# Minibinder design review: a DUF2461 domain-containing protein

The target was a DUF2461 domain-containing protein from Bacteroidota.

Target sequence: MQPIHTRTIDFLSNLKANNSREWFNSNRNEYEFARQNFANFTNTLIASIKSFDQSIGTLEAKDCTFRIYRDVRFSPNKAPYKTNMGAYISRGGKKSLFAGYYFHLEPKESFISGGIYMPEPSVLRVIRSDIETYHERFIDIVEAKSFKSTFQSLGFESLKKVPKGFSADSPVAEYLKLKHFTPMHKLSNQTVLSDSLLDYTVEVYKKMLPLIEFLNEAIEHGHS

Starting binder sequence: MLKKLKKEYEKALEEFREDRKIYAESSRYGDSDGDFSYDLKWDMAELQMKMFQLKKEIRELLQ

Predicted complex (target, then binder):
């Protein structure tokens, strides 16, 4: 049984080609199928993640998934709908301050990610403080063979210089420049539609777990 | 292929710059826009991931 049905991918592809309110309303049954399929998959991810990371607590798909509707009031892109479905699984739900696990479903552009994107400045400072203080542990996590072979990147944007308050001589100086910590693993459509998608995704999340734990311990240190 | 990738990169970059500008201003819209700011943050993340992948592909073609 496919965790993500071909019908869900077909809906997203057709929505991308026909991104209008008229088309969407004429195809609402296909949207409802896709939405429910992704919600069911998200619930199975939540259950599986709880088996190795109990910190995420009690969550349902509705706490973790994003709306299909775009707010285009201020955007140069006036398309009314997203052409992807996403879930962010973190302690307290999708608006959490904590690092979490992300799944992105988009035809030909699907990926697994997680960690923390654009943390508040105070949260980022606490994370950087722990990266510098516990640099050997951090290096052991992100430079491990299994981590490097699984994730194509650790972040998308860096400062040009080590941020104020941190040492340019630190063995983690380049990691201190990162503005976010978002390991990424690209998915092929073949993998997305496979019967093994759930197991595949869970194994990727398990390889991410040491980083998730490091980040969340840093955030907990800052709240003490 | 290279020309297509560069065009896609520039389009994504333009959209990202506009979203970053809007995000910086979003705190002025109050609590009713909390979901808006958060959704926009995710749109920005998706664009940065796309830009990163396109830049990598372009770099590989130039080698």
């Amino acid at each position: 049984m496919q965790p993500i049905h071909t019908r869900t991918i077909d809906f997203l592809s057709n929505l991308k080609a026909n991104n209008s309110r008229e088309w969407f309303n004429s195809n609402r049954n296909e949207y409802e199928f896709a939405r429910q399929n992704f919600a069911n998959f998200t619930n199975t991810l939540i259950a599986s993640i709880k088996s190795f990371d109990q910190s995420i607590g009690t969550l349902e798909a509705k706490d973790c998934t994003f709306r299909i509707y775009r707010d285009v009031r201020f955007s140069p892109n006036k398309a009314p709908y997203k052409t992807n479905m996403g879930a962010y699984i973190s302690r307290g739900g999708k608006k959490s301050l904590f690092a979490g696990y992300y799944f992105h479903l988009e035809p030909k552009e699907s990926f697994i990610s997680g960690g923390i994107y654009m943390p508040e400045p105070s949260v980022l400072r606490v994370i950087r403080s722990d990266i510098e203080t516990y640099h050997e542990r951090f290096i052991d996590i992100v430079e491990a063979k299994s981590f490097k072979s699984t994730f194509q990147s650790l972040g998308f944007e860096s400062l040009k210089k080590v941020p104020k308050g941190f040492s340019a001589d630190s063995p983690v100086a380049e990691y201190l420049k990162l503005k976010h910590f978002t390991p990424m693993h690209k998915l092929s459509n073949q993998t997305v539609l496979s019967d093994s998608l759930l197991d595949y995704t869970v194994e990727v999340y398990k390889k991410m777990l040491p980083l998730i734990e490091f980040l969340n311990e840093a955030i907990e240190h800052g709240h003490s | 292929m290279l020309k297509k990738l560069k065009k896609e990169y520039e389009k994504a970059l333009e959209e990202f710059r506009e979203d970053r500008k809007i995000y910086a201003e979003s705190s002025r819209y109050g609590d009713s826009d909390g979901d808006f700011s958060y959704d926009l943050k995710w749109d920005m993340a998706e664009l940065q991931m796309k830009m990163f992948q396109l830049k990598k592909e372009i770099r590989e073609l130039l080698q």

All structures here were computed models of the binder with its target, and all binding outcomes were predicted from them rather than measured.

## The middle of helix 2 and its flanks

The first candidate combined K41->E and W42->L in binder helix 2, and was predicted to destabilize the complex severely. K41 had lain against target Y117 and M118 and hydrogen-bonded to their backbone, while W42 had rested on target F66, Y88 and Y102. The mutant could not be placed reliably. Glutamate cannot donate lysine's hydrogen bonds, and leucine offers less surface than tryptophan, so either mutation could have been responsible. The starting design remained the running best.

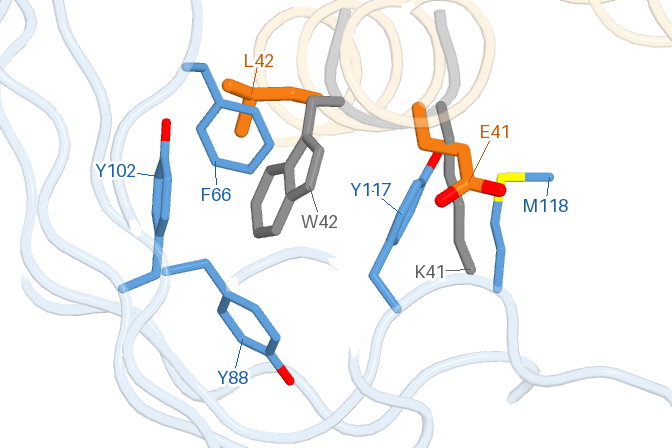
K41->E and W42->L, with old side chains in gray, new ones in orange, and target F66, Y88, Y102, Y117 and M118 in blue. Here and below, any dashes link polar atoms that lie close in one sampled model; the text counts only contacts that most of the models share.

Y29->D, in helix 1, left predicted binding essentially unchanged. Neither residue held a persistent contact with the target, which probably explains why such different chemistry mattered so little. Binder E15 picked up a contact with target N77, but the mutation was not kept.

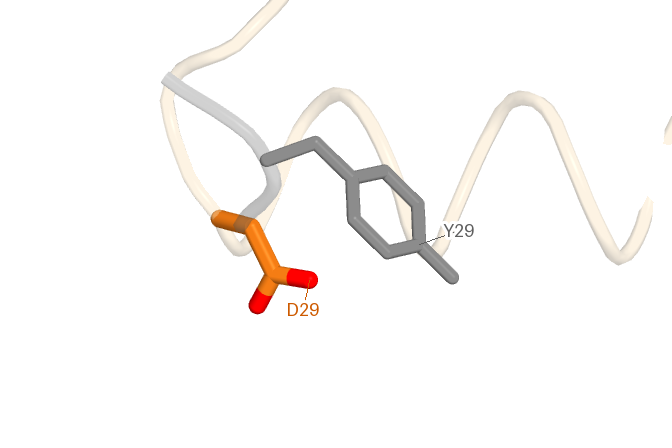
Y29->D, with the old binder laid onto the new pose and no target residue near enough to draw.

With F36->N in helix 2, the design scored level with the running best. Asparagine leaned on target D71 as phenylalanine had, suggesting that this contact did not require an aromatic ring. F36 stayed.

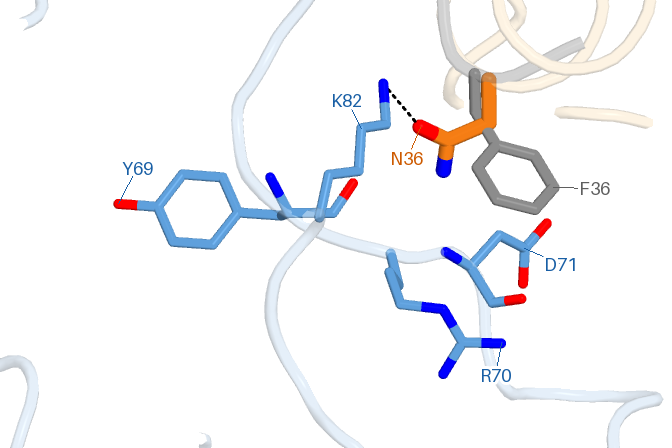
F36->N near target Y69, R70, D71 and K82, with the old binder laid onto the new pose.

The helix 1 pair E15->H and Y23->F was predicted to impair binding. E15 had only grazed target R70 and N77, whereas Y23 had sat against target M118. Modelling gave no dependable arrangement for the mutant, so the contacts could not show whether the lost charge or the lost hydroxyl mattered. Both mutations were dropped.

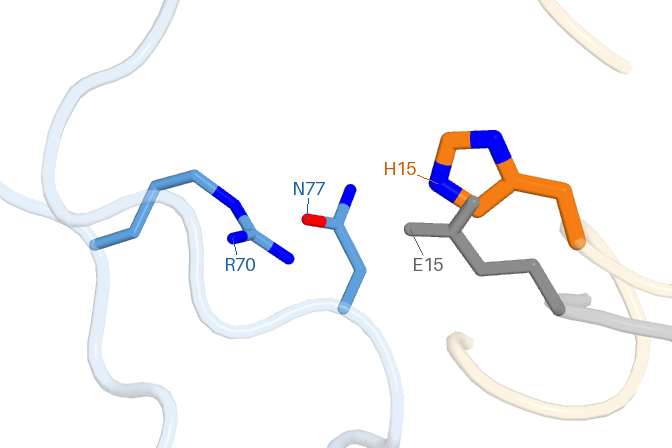
E15->H beside target R70 and N77.

M44->A, in helix 2, weakened the modelled interaction. M44 had lain against target M118, and with alanine the binder's placement became uncertain. Because this mutation came alone, the loss could be assigned to position 44, where a methyl group was probably too short to maintain the hydrophobic contact. Methionine was retained.

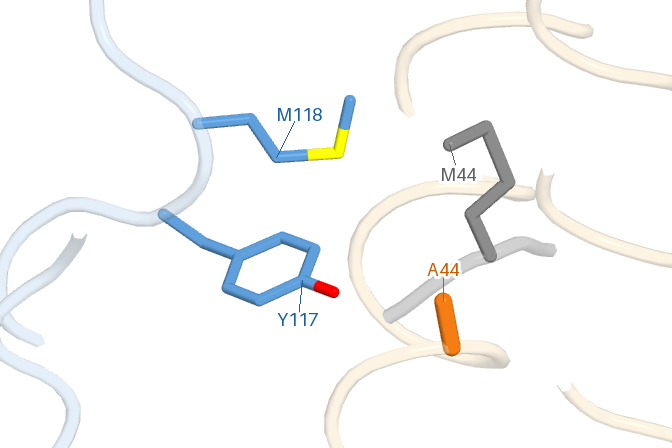
M44->A beside target Y117 and M118.

## Helix 2 along target F66, Y117 and F156

A candidate carrying D39->E and A45->L in helix 2 scored above the starting design. D39 had formed a salt bridge with target R67; the longer glutamate paired with target K82 instead and lay against F66 and R67. A45 had touched only target Y117, while leucine also reached Y102 and F156. Elsewhere, binder E15 met target N77 and binder F52 met target M184. Filling space among aromatic rings was a plausible benefit, as was the new charge pairing, but neither mutation was tested alone. This became the running best.

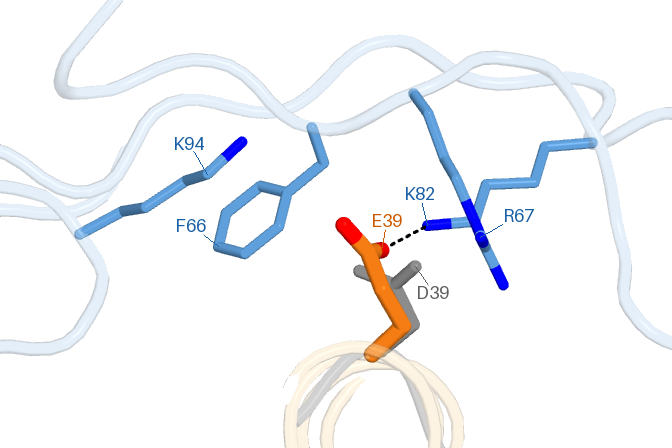
D39->E among target F66, R67, K82 and K94.

For Y38->V with Q48->K, both in helix 2, the predicted effect was negative. Y38 had contacted target F66, K94 and K95 and hydrogen-bonded to the K94 backbone; valine kept only K95. Q48 had hydrogen-bonded to target Y117 and rested against Y117 and F156. Lysine kept F156 but exchanged Y117 for a salt bridge with target E157. That ion pair apparently did not offset the combined losses, and the candidate was set aside.

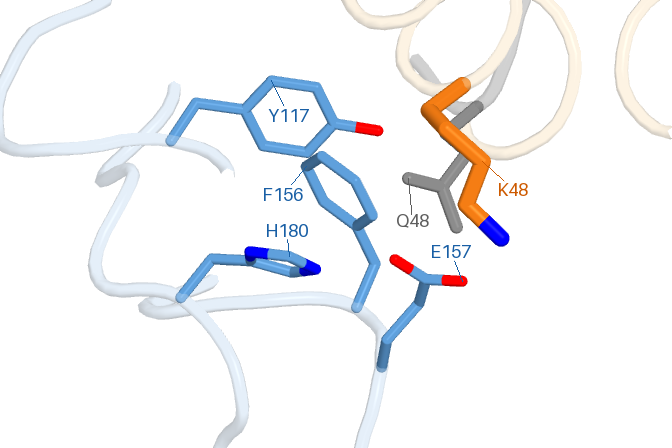
Q48->K near target Y117, F156, E157 and H180.

Q48->K was then paired with F52->P, and the design scored far below the running best. F52, further along helix 2, had covered target S153, F156 and M184, while Q48 had supplied the hydrogen bond to target Y117. No trustworthy binding geometry emerged. Proline removes the aromatic surface and tends to disrupt helices, making it a likely contributor, although its effect was not isolated. Neither mutation was kept.

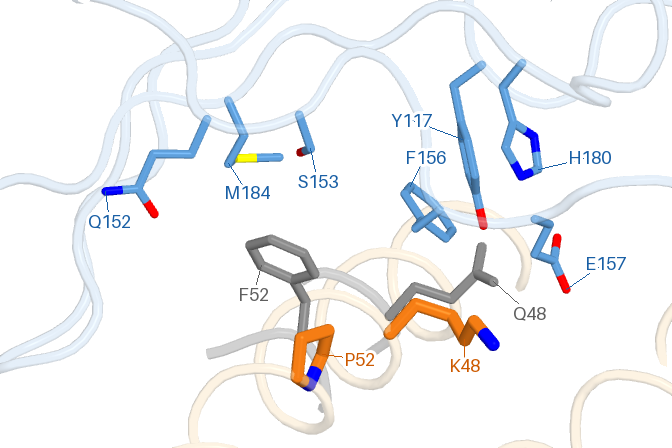
Q48->K and F52->P with target Y117, S153, F156, E157 and M184.

Y38->W made no appreciable difference to predicted binding. Tryptophan preserved the contacts with target F66, K94 and K95 but lacked tyrosine's hydrogen bond to the K94 backbone. Either that bond contributed little or the larger ring compensated for it. The running best kept Y38.

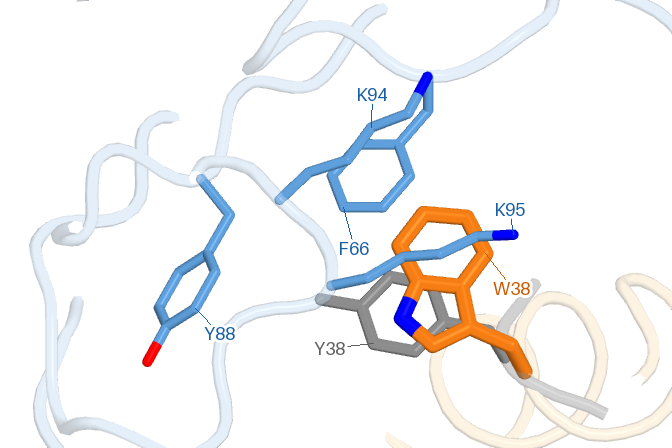
Y38->W beside target F66, Y88, K94 and K95.

The modelled interaction got weaker with D43->L and F52->V in helix 2. D43 had formed a salt bridge with target K82, whereas leucine merely brushed target R70. Valine at 52 still met target F156 but no longer reached S153 or M184. Binder L45 gained contact with target M184, and binder E46 came close to the similarly charged target E106. The lost ion pair and the smaller hydrophobic surface were both plausible costs, and the pair was discarded.

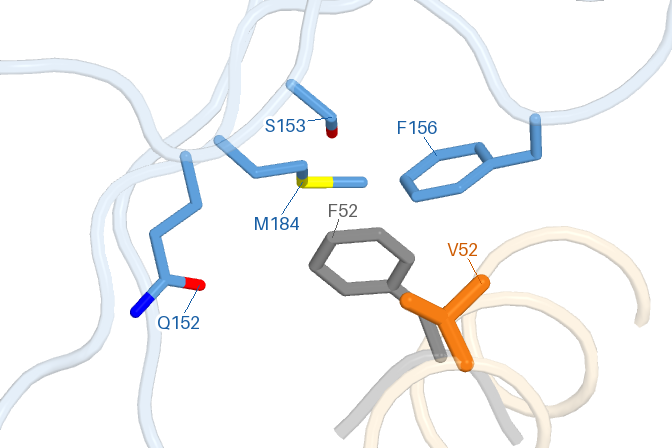
F52->V facing target Q152, S153, F156 and M184.

E18->D in helix 1, together with L45->Q in helix 2, was predicted to destabilize the complex. Aspartate stayed against target P76, as glutamate had. Glutamine kept target Y117, adding a hydrogen bond involving the backbone, but lost Y102 and F156. Other contacts shifted too, including loss of the salt bridge between binder E15 and target R70. A polar amide probably suited the aromatic surroundings less well than leucine, though E18->D could not be cleared. The running best was unchanged.

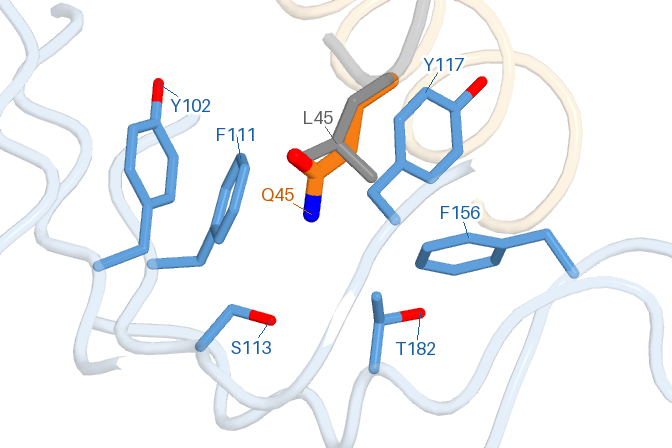
L45->Q among target Y102, F111, S113, Y117, F156 and T182.

## The polar positions facing target H104 and K82

E46->R, a charge reversal in helix 2, was predicted to improve binding greatly. E46 had hydrogen-bonded to target N84 and rested on H104; arginine retained only the H104 contact. Binder F36 gained target F74 and binder M44 gained target Y117, while binder E15 lost its links to target R70 and N77.

These contacts did not readily explain so large a gain. One possibility was electrostatic: target E106 lay nearby, so replacing a negative charge with a positive one may have relieved repulsion, although no salt bridge to it appeared. The candidate became the running best.

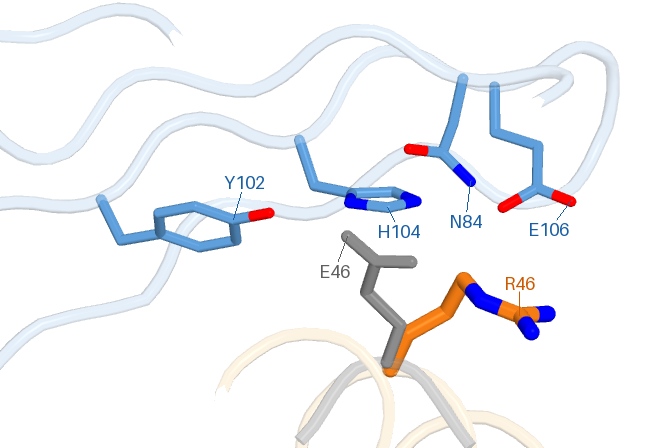
E46->R near target N84, Y102, H104 and E106.

E39->S scored below this new running best. Serine touched target F66 and K82, but offered K82 a hydrogen bond in place of glutamate's salt bridge. The neighbourhood also rearranged: binder D33 paired with target R67, binder D35 lost its salt bridge to target K95, and binder Y38 lost its bond to the target K94 backbone. An acidic side chain seemed to suit this basic patch better, and E39 stayed.

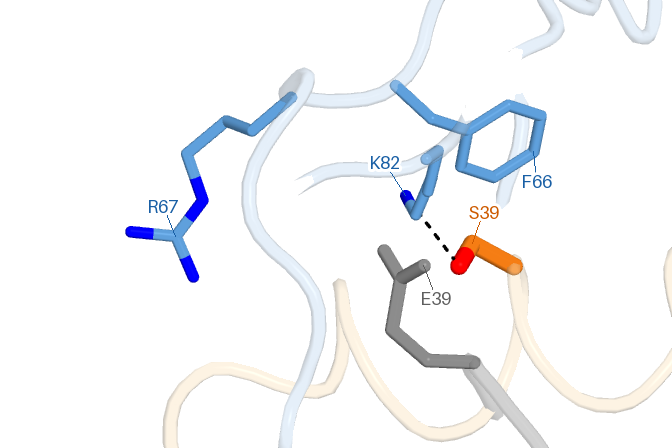
E39->S beside target F66, R67 and K82.

## The target F66 patch and the interface margins

Y38->V and W42->F together strengthened the modelled interaction. Valine contacted target F66 and K95, giving up tyrosine's contact and hydrogen bond with K94. Phenylalanine met the same target residues as tryptophan: F66, Y88 and Y102. The smaller side chains may have fitted together more easily, but the contacts showed no clear source of the gain. Valine had earlier appeared in a candidate that scored lower, so it could not be assumed helpful by itself. Both mutations entered the running best.

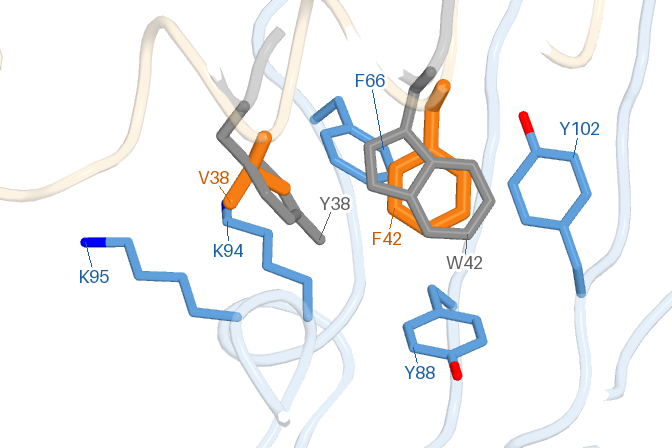
Y38->V and W42->F with target F66, Y88, K94, K95 and Y102.

The predicted effect of D35->K with F36->I, early in helix 2, was neutral. D35 had formed a salt bridge with target K95, and F36 had lain against target D71 and F74. Their replacements made only glancing contact, lysine with K95 and isoleucine with D71 and R73. These peripheral interactions therefore appeared dispensable, but the mutations were not adopted.

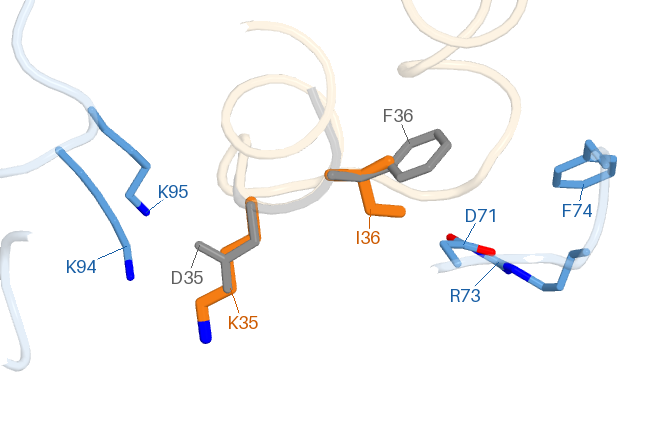
D35->K and F36->I near target D71, R73, F74, K94 and K95.

Combining E18->G and Q48->W was predicted to impair binding. Glycine lost the helix 1 contact with target P76 and only skimmed F74. Tryptophan stayed against target F156 and E157 but lost glutamine's contact and hydrogen bond with Y117, and binder M49 parted from target K186. Losing Y117 echoed the earlier lysine at 48, although glycine could also have loosened helix 1. Neither was carried forward.

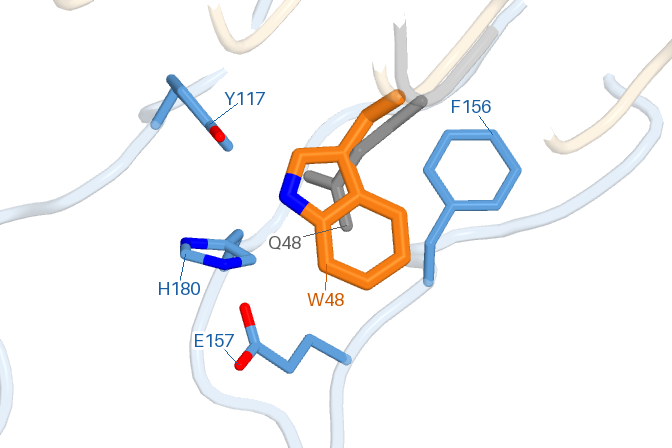
Q48->W beside target Y117, F156, E157 and H180.

S32->A, in the loop between the binder's helices, scored about the same as the running best. Neither serine nor alanine engaged the target consistently, so there was probably little to gain or lose. S32 was retained.

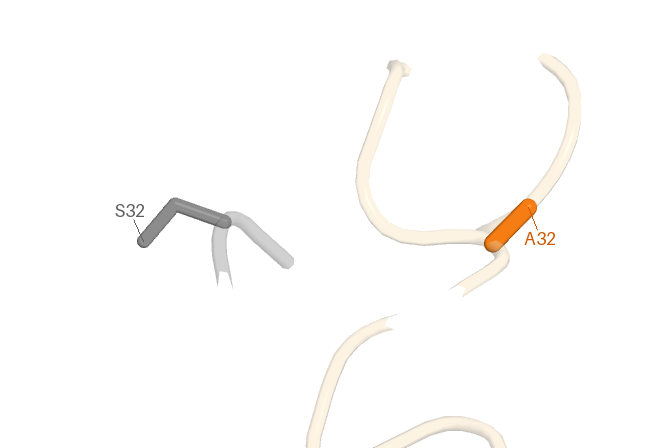
S32->A, with the old binder laid onto the new pose and no target residue close enough to show.

## The interface as a whole

The best design overall carried Y38->V, D39->E, W42->F, A45->L and E46->R. It scored far above the starting binder, and its interface was modelled with confidence.

Final binder sequence: MLKKLKKEYEKALEEFREDRKIYAESSRYGDSDGDFSVELKFDMLRLQMKMFQLKKEIRELLQ

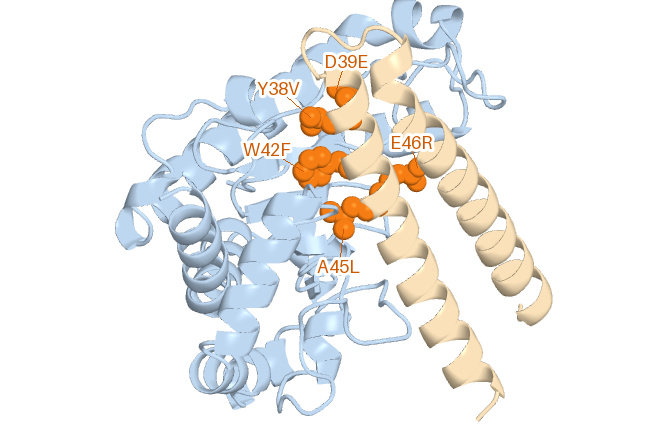
The whole final complex, with the target in pale blue, the binder in pale orange and side chains that differ from the start as orange spheres.

The predictions favored an interface carried by a hydrophobic face on binder helix 2. They suggested an aromatic ring at 42 against target F66, Y88 and Y102, methionine rather than alanine at 44 against Y117 and M118, and leucine at 45 against Y102 and Y117. Binder M49, never mutated, and the aromatic F52 extended this face over target F156.

Around that core, the models favored arginine at 46 beside target H104, the only gain traced to a single mutation. They also preferred glutamate at 39 facing target K82 and, less certainly, glutamine at 48 hydrogen-bonding to target Y117. Binder positions 29, 32, 35 and 36 tolerated the substitutions tried, and 38 accepted tryptophan or, alongside F42, valine.

The predictions argued most directly against glutamate at 46, alanine at 44 and serine at 39. Evidence from paired mutations also cautioned against an acid at 41, leucine at 42 or 43, a polar residue at 45, lysine or tryptophan at 48, and valine or proline at 52.